User: The target is a FeoA family protein from Cytophagales, possibly just one domain of it: MSNSRFTADMATPHQKMEIQDIQNSDIAVKLLEMGFMPGKTLTLLYIAPLGDPLAFQLGDSMIALRKKEAQMVGVSHMKLVVQ
The starting antibody Fv is: VH: QVQLVQSGAEVKKPGASVKVSCKASGYTFTNSIISWVRQAPGQGLEWMGVIFANGITFYAQKLQGRVTMTTDTSTSTAYMELRSLRSDDTAVYYCARYWEDTIDVWGQGTTVTVSS VL: DIQMTQSPSSLSASVGDRVTITCRASEDIRSWLSWYQQKPGKAPKLLIYAASTLQTGVPSRFSGSGSGTDFTLTISSLQPEDFATYYCQQNYIGETFGQGTKLEIK

Folding the sequences together gives this model.
Amino acid sequence: MSNSRFTADMATPHQKMEIQDIQNSDIAVKLLEMGFMPGKTLTLLYIAPLGDPLAFQLGDSMIALRKKEAQMVGVSHMKLVVQ
Amino acid sequence: QVQLVQSGAEVKKPGASVKVSCKASGYTFTNSIISWVRQAPGQGLEWMGVIFANGITFYAQKLQGRVTMTTDTSTSTAYMELRSLRSDDTAVYYCARYWEDTIDVWGQGTTVTVSS
Amino acid sequence: DIQMTQSPSSLSASVGDRVTITCRASEDIRSWLSWYQQKPGKAPKLLIYAASTLQTGVPSRFSGSGSGTDFTLTISSLQPEDFATYYCQQNYIGETFGQGTKLEIK
Repeated sequence: MSNSRFTADMATPHQKMEIQDIQNSDIAVKLLEMGFMPGKTLTLLYIAPLGDPLAFQLGDSMIALRKKEAQMVGVSHMKLVVQ
Repeated sequence: QVQLVQSGAEVKKPGASVKVSCKASGYTFTNSIISWVRQAPGQGLEWMGVIFANGITFYAQKLQGRVTMTTDTSTSTAYMELRSLRSDDTAVYYCARYWEDTIDVWGQGTTVTVSS
Repeated sequence: DIQMTQSPSSLSASVGDRVTITCRASEDIRSWLSWYQQKPGKAPKLLIYAASTLQTGVPSRFSGSGSGTDFTLTISSLQPEDFATYYCQQNYIGETFGQGTKLEIK
């Protein structure tokens, strides 16, 4: 099977996304408690030079995730944000 | 109004360490990213690294192993410690808030002089 | 790493002049570029972000343009308080500053 699932760590800088699911893992409860829930808008605001960590805007909060944590957040493109 | 207020000037000898503080006010500290930038006399701005309010960091490769950045969310304060100081570490050290799209607020700077 | 190259390194100009400063990125940074002004002994001050968006409180004689790899800061009519050093910065991936452009009074 192709590995076609789009996750938050794959976004381009400043991309807006919609959360589709949270992958079942040891950190899923923590992510849900921080507000990573299906239907929420997520914006990638900062990528460190090696792609880890990443910082996201989620509602009123800015939340830093390790790349492995961001991989647990399934997303879809909402629309392209030009700047 | 958003402010970043840094600790005072330091004079150090080679081999010593320095720890600069950066106290934030006027906004919710747990929602920001603090970048540290230094500027040697007569030179341009050099990015040192970044710390997130939850303690995650990324350091410029040149400084890896010599720098530690931390935060204390209870006091809304960020810290940058540079160890094994050399004369070419003489600089003004700035903390700066990265907010949404860019760095929008800078601290006043902390002069660190490293001399024998 | 994304490298930023400014030109010129310095220039002299008179009050009332139109001044342009350029910044080139080593790779496509879309429009994620900021311009800062720094006066001697002071911290840098944000002028423009997202290539062309003027920061609140910055005079309209400052403008920015460009996308991709080539960016320009323009001061349409130079004022005495504009003599300073100017830096560009990319924030597409990580943060990288240009080397600076010193603007002096002629």
Where does it sit?

Expert: It covers target strand residues including H14, Y46, I47, A55, M62 and A64, plus loop residues such as P13, P49, P53 and D60. Numbering runs sequentially along each chain, not by an antibody scheme. All structures and outcomes here are computed, and none is measured.

User: Light-chain W32, in CDR-L1, rests on target H14. What does W32->E do?

Expert: Predicted binding is much stronger, and this mutant becomes the running best. E32 lies against target T12 and the pose shifts. Heavy-chain F52 gains target L45 and M62, and heavy-chain N54 hydrogen-bonds to the M62 backbone, while heavy-chain N31 and I33 lose contacts. Removing the bulky indole may let the antibody settle differently.

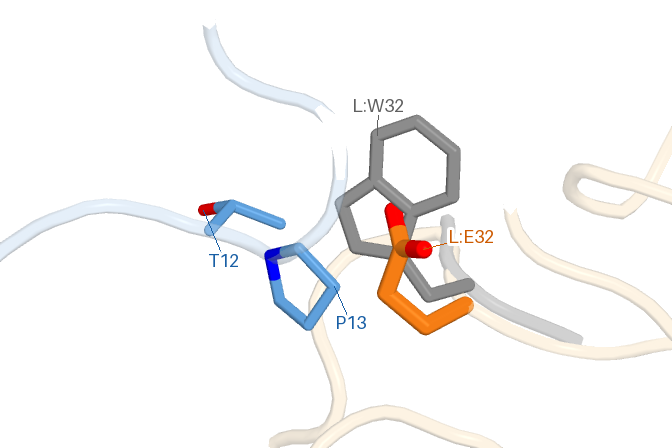
Light-chain W32->E near target T12 and P13, with the old binder laid onto the new pose, the old side chain gray, the new one orange and target residues blue. Throughout, dashed lines are the polar contacts of just the one model drawn; the description keeps to bonds found in a majority of the models.

User: Heavy-chain F52, in CDR-H2, contacts target L45, Y46, A55 and M62, while W99 in CDR-H3 has no steady partner. What about F52->I/W99->E?

Expert: It ranks about level, so the running best stays. I52 keeps only M62, which heavy-chain N31 now also meets, and E99 has no steady contact. The lost packing has no evident net cost, though the substitutions could offset each other.

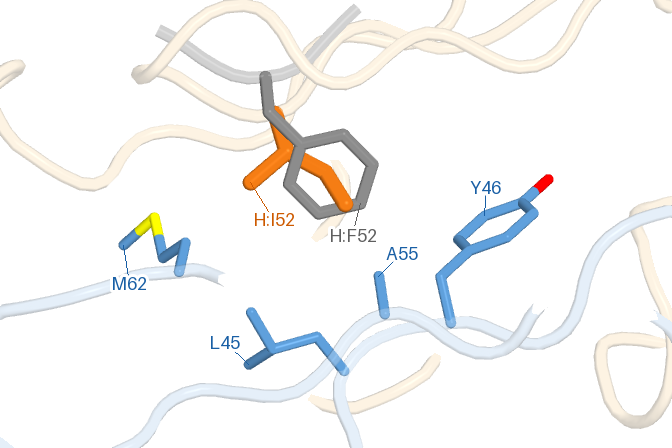
Heavy-chain F52->I with target L45, Y46, A55 and M62.

User: Light-chain N91, in CDR-L3, grazes target P13. And heavy-chain F52->Y/light-chain N91->D, which also alters that four-way contact?

Expert: The calculation strongly disfavors it and finds no reliable pose. Burying a hydroxyl or a new charge could be costly, but neither substitution can be singled out.

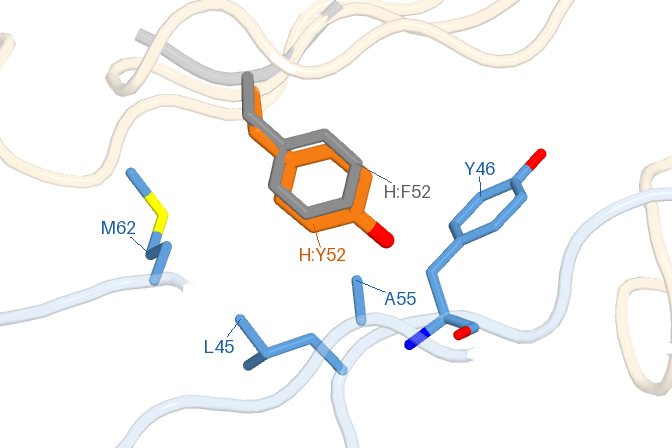
Heavy-chain F52->Y laid onto the earlier design's pose, with target L45, Y46, A55 and M62.

User: How does heavy-chain W99->Y/light-chain N91->V fare, given how little either old residue touches the target?

Expert: It ranks higher, and both substitutions are carried forward. Y99 has no steady contact and V91 only brushes target P13, so contacts don't explain the gain. The pair might help shape the binder's own loops.

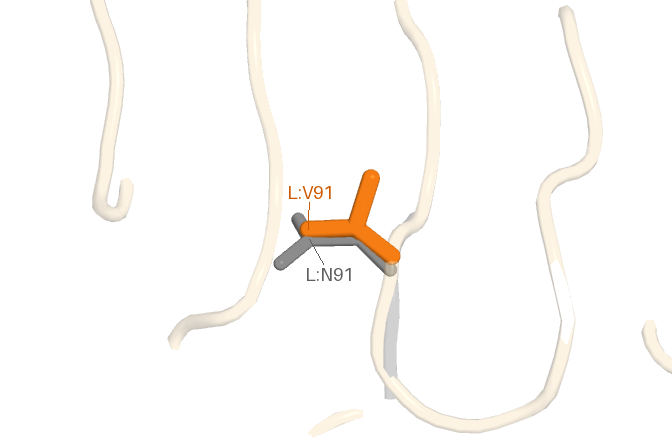
Light-chain N91->V, with no target residue close enough to draw.

User: Light-chain E32 lies against target T12. What happens with E32->Y?

Expert: The substitution is predicted to diminish binding sharply. Y32 leaves T12 to pack on target P13 and hydrogen-bond to its backbone. Heavy-chain I33 and F52 lose target L45, and N54 loses its bond to M62. Those losses may outweigh new contacts from heavy-chain I33 to target Y46 and F58 to P49.

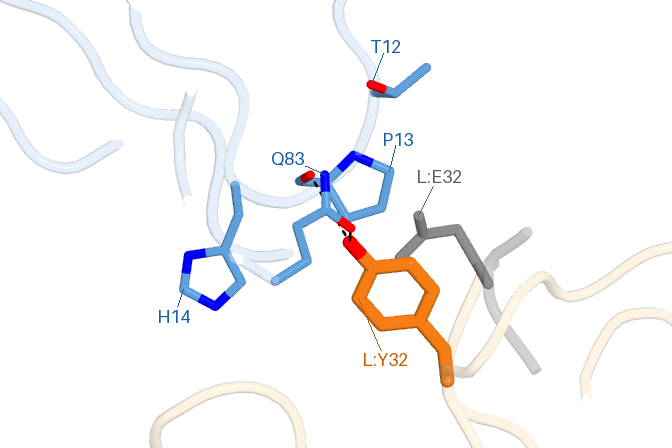
Light-chain E32->Y with target T12, P13, H14 and Q83.

User: Heavy-chain Y98, in CDR-H3, leans on target Y46. Starting again from E32 on T12, what about heavy-chain Y98->F/light-chain E32->Y?

Expert: This mutant ranks lower than the running best. F98 keeps Y46, and Y32 now packs against and hydrogen-bonds to both target T12 and P13. Heavy-chain I33 loses target L45, but the contacts give no clear reason for the drop.

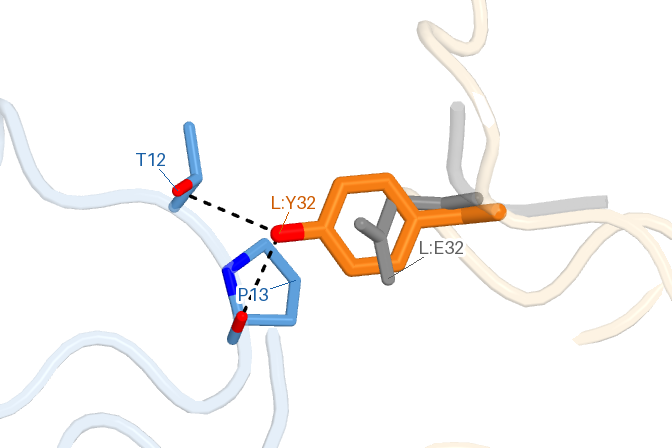
Light-chain E32->Y with target T12 and P13.

User: Heavy-chain N31, in CDR-H1, skims target Q57, D60 and M62, and V50 in CDR-H2 presses on Y46. What does N31->S/V50->M give?

Expert: It is far less likely to bind, by the model, and no dependable pose emerges. The longer methionine may crowd Y46, though the serine could contribute too.

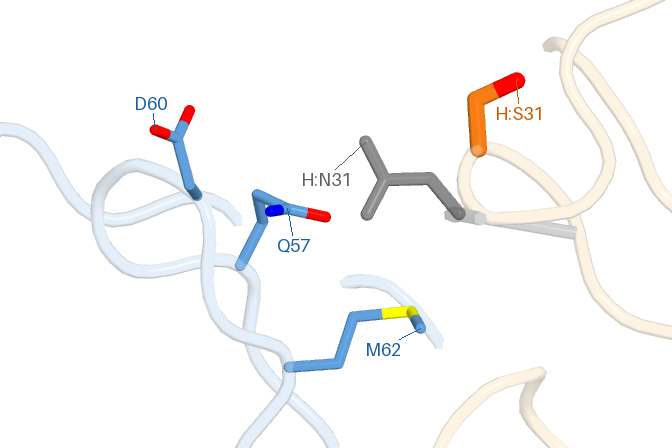
Heavy-chain N31->S laid onto the earlier design's pose, with target Q57, D60 and M62.

User: Back to heavy-chain F52, spanning target L45, Y46, A55 and M62. What about F52->V alone?

Expert: Predicted binding is much weaker. V52 reaches only M62, and heavy-chain E100 loses target H14. Valine is probably too small for this hydrophobic patch. Yet isoleucine has the same lone contact and holds level alongside W99->E, so lost contacts aren't the whole explanation.

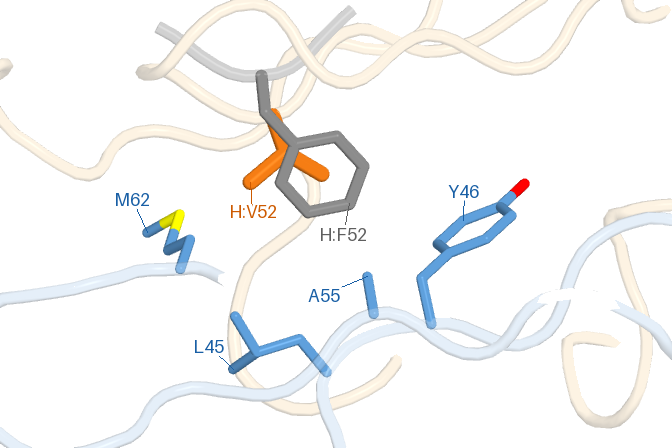
Heavy-chain F52->V with target L45, Y46, A55 and M62.

User: Heavy-chain I56, also in CDR-H2, lies along target M62, I63 and A64. How does I56->V do?

Expert: It ranks far lower. One carbon shorter, V56 makes no steady contact, which suggests that isoleucine's reach is needed to cover this strand. At target H14, heavy-chain E100 loses its packing and D101 gains a hydrogen bond.

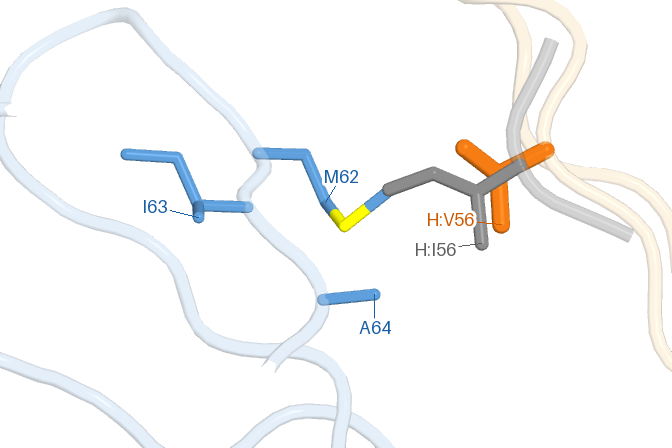
Heavy-chain I56->V with target M62, I63 and A64.

User: Heavy-chain T30 just brushes target M62, and light-chain E32 still meets T12. What about heavy-chain T30->S/light-chain E32->Y?

Expert: The calculation shows no real preference, so the running best stands. S30 remains peripheral, Y32 packs and hydrogen-bonds at target T12 and P13, and heavy-chain I33 loses target L45. This fares better than E32->Y alone, perhaps because the tyrosine's fit is sensitive to small changes elsewhere.

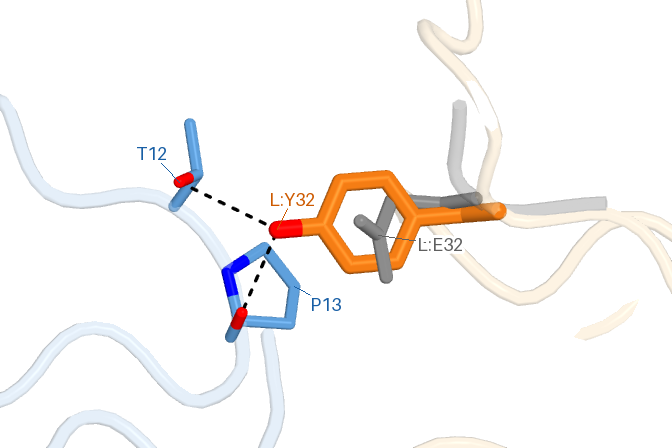
Light-chain E32->Y beside target T12 and P13.

User: Heavy-chain D101, in CDR-H3, sits against target P13 and H14. With E32 on T12 as before, what does heavy-chain D101->I/light-chain E32->Y do?

Expert: The pair is predicted to boost binding and becomes the running best. I101 covers the same two residues, and Y32 packs against T12 and P13, hydrogen-bonding to T12 and the P13 backbone. Since E32->Y alone ranks far lower, I101 appears to help in this setting. A nonpolar side chain probably suits the proline and histidine rings better than a partly buried carboxylate.

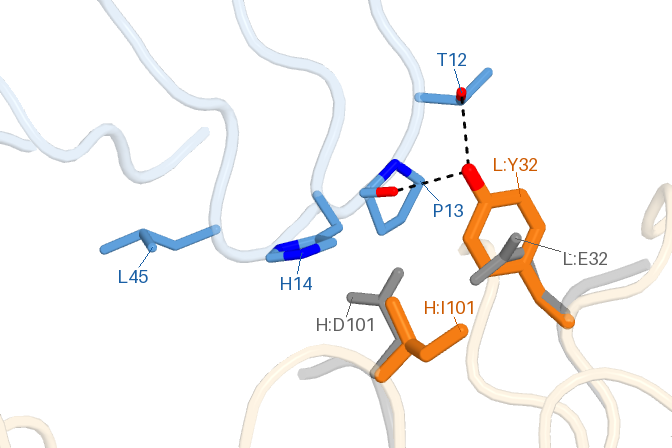
Heavy-chain D101->I/light-chain E32->Y with target T12, P13, H14 and L45.

User: Heavy-chain N31 skims target Q57, D60 and M62, and Y98 contacts Y46. What comes of N31->T/Y98->F?

Expert: Predicted binding is essentially unchanged, and neither substitution is kept. T31 grazes only M62 and F98 retains Y46, so the hydroxyl of Y98 seems dispensable here.

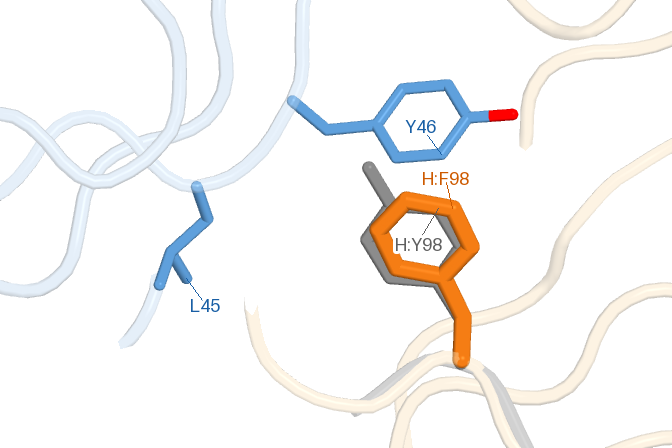
Heavy-chain Y98->F with target L45 and Y46.

User: Heavy-chain N54, in CDR-H2, packs on target M62 and bonds to its backbone, while light-chain Y32 holds T12 and P13. What about heavy-chain N54->E/light-chain Y32->H?

Expert: The calculation disfavors it. E54 still meets M62 and H32 still meets P13, but their hydrogen bonds are gone. Light-chain R30 picks up target T12, while heavy-chain I101 loses P13. A looser fit at either position could account for the drop.

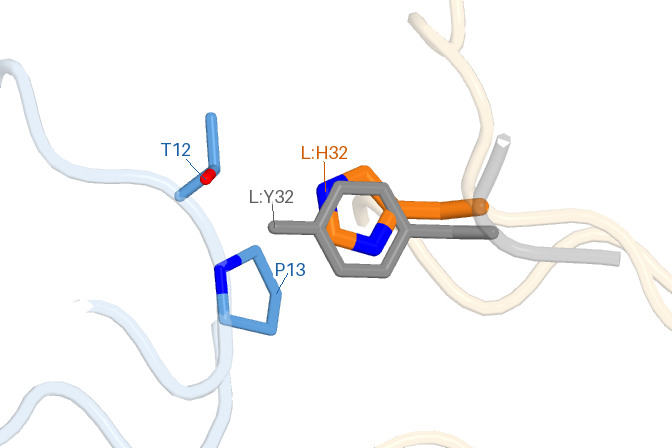
Light-chain Y32->H with target T12 and P13.

User: Heavy-chain F52 and N54 both contact target M62, with F52 also covering L45, Y46 and A55. How does F52->L/N54->W compare?

Expert: It ranks about the same and isn't carried forward. L52 keeps L45 and M62, while W54 gives up the backbone bond and lies on target S61 and M62. Heavy-chain N31, I33 and A53 also close around M62, so added packing may make up for the losses.

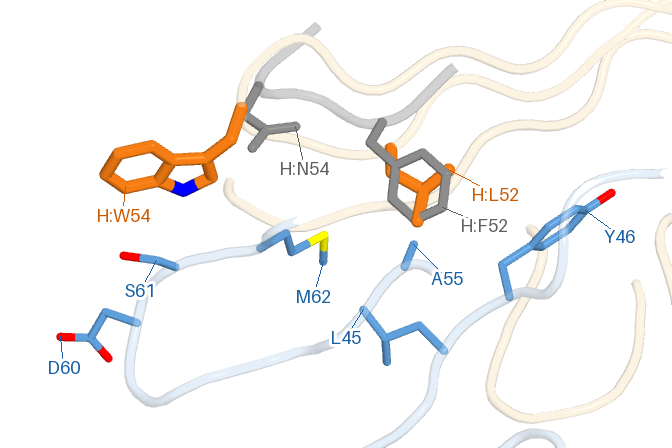
Heavy-chain F52->L/N54->W with target L45, Y46, A55, D60, S61 and M62.

User: Light-chain G94, in CDR-L3, makes a backbone-to-backbone hydrogen bond with target I47, and heavy-chain Y98 rests on Y46. What about heavy-chain Y98->F/light-chain G94->E?

Expert: By the model, it is much less likely to bind. E94 lies against Y46 without the I47 bond, F98 only grazes target M62, and light-chain I93 loses target P49. Because Y98->F is tolerated alongside N31->T, G94->E is the likelier cause. Having no side chain may be what lets glycine bring the backbones together.

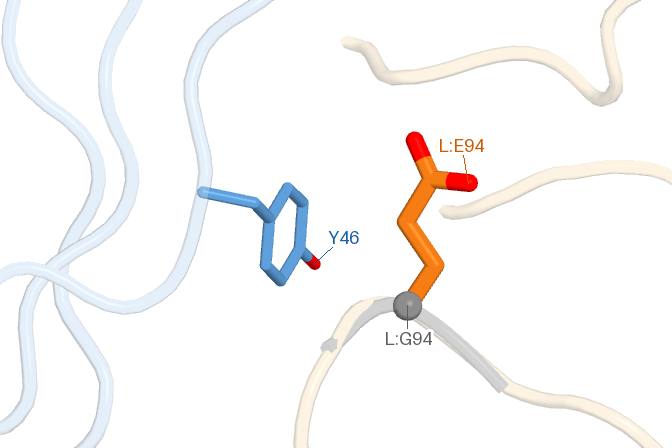
Light-chain G94->E with target Y46, the old binder laid onto the new pose.

User: Heavy-chain I101 covers target P13 and H14, next to light-chain Y32 on T12 and P13. What does heavy-chain I101->D/light-chain Y32->W do?

Expert: Restoring these starting residues makes predicted binding far weaker. W32 returns to H14, which D101 hardly reaches. Heavy-chain N31 and I33 regain their original contacts, while F52 loses target L45 and N54 loses M62. This fits the idea that tryptophan holds the antibody in a less favorable pose, though both positions change.

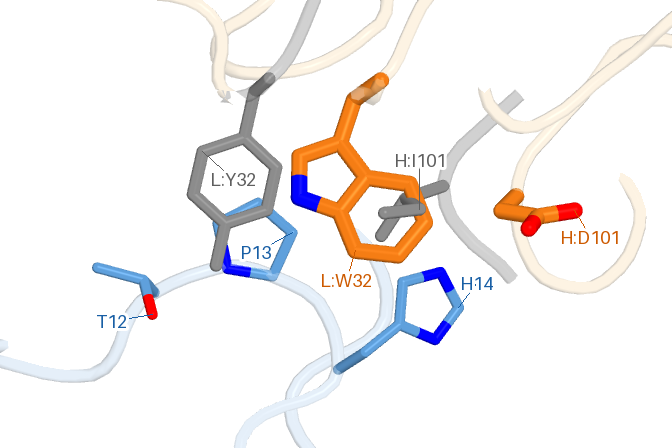
Heavy-chain I101->D/light-chain Y32->W with target T12, P13 and H14.

User: Light-chain E95, in CDR-L3, packs against target Y46 and hydrogen-bonds to it. With Y32 on T12 and P13, how does light-chain Y32->Q/E95->S fare?

Expert: It ranks much lower. Q32 packs and hydrogen-bonds at target P13 and H14 but leaves T12, and S95 scarcely reaches Y46. Heavy-chain F52 loses L45 and Y46, and N54 loses its packing on target M62 as I33 gains it. A weakened hold on Y46 is a plausible cause, but the glutamine may share responsibility.

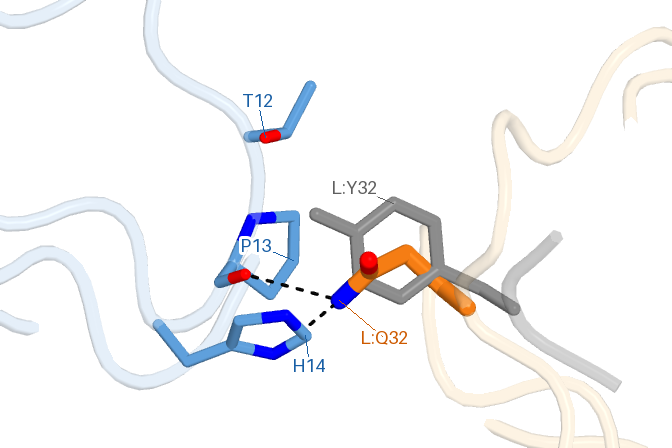
Light-chain Y32->Q with target T12, P13 and H14.

User: Which design comes out best overall?

Expert: The one carrying heavy-chain W99->Y/D101->I and light-chain W32->Y/N91->V. It ranks far higher than the start, with a confidently predicted interface: VH: QVQLVQSGAEVKKPGASVKVSCKASGYTFTNSIISWVRQAPGQGLEWMGVIFANGITFYAQKLQGRVTMTTDTSTSTAYMELRSLRSDDTAVYYCARYYEITIDVWGQGTTVTVSS VL: DIQMTQSPSSLSASVGDRVTITCRASEDIRSYLSWYQQKPGKAPKLLIYAASTLQTGVPSRFSGSGSGTDFTLTISSLQPEDFATYYCQQVYIGETFGQGTKLEIK

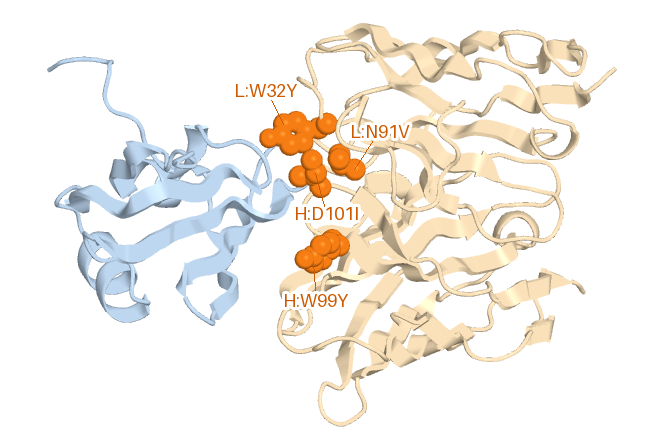
The whole final complex, with the target pale blue, the binder pale orange and side chains that differ from the start as orange spheres.

User: So what does this target want from a binder?

Expert: The predictions favor hydrophobic cover over target L45, Y46, A55 and M62 through A64. That comes from a large nonpolar residue at heavy-chain 52 and isoleucine at 56, while valine is strongly disfavored at either. Heavy-chain N54 adds a bond to the M62 backbone, though L52 with W54 does about as well.

Around target Y46, they favor keeping heavy-chain V50, an aromatic ring at heavy-chain 98 and the hydrogen-bonding light-chain E95, with light-chain G94 pairing with the I47 backbone. The evidence for these comes from double substitutions, so it is less direct. Heavy-chain W47 and F58 and light-chain I93 cover the target's A48 to P53 loop but are never varied.

At target T12, P13 and H14, the calculation prefers light-chain Y32 together with nonpolar heavy-chain I101. Glutamate is a useful alternative at light-chain 32, and every favored design reaches T12 from that position. The predictions argue against tryptophan there, and against adding the tyrosine without regard to the rest of the interface.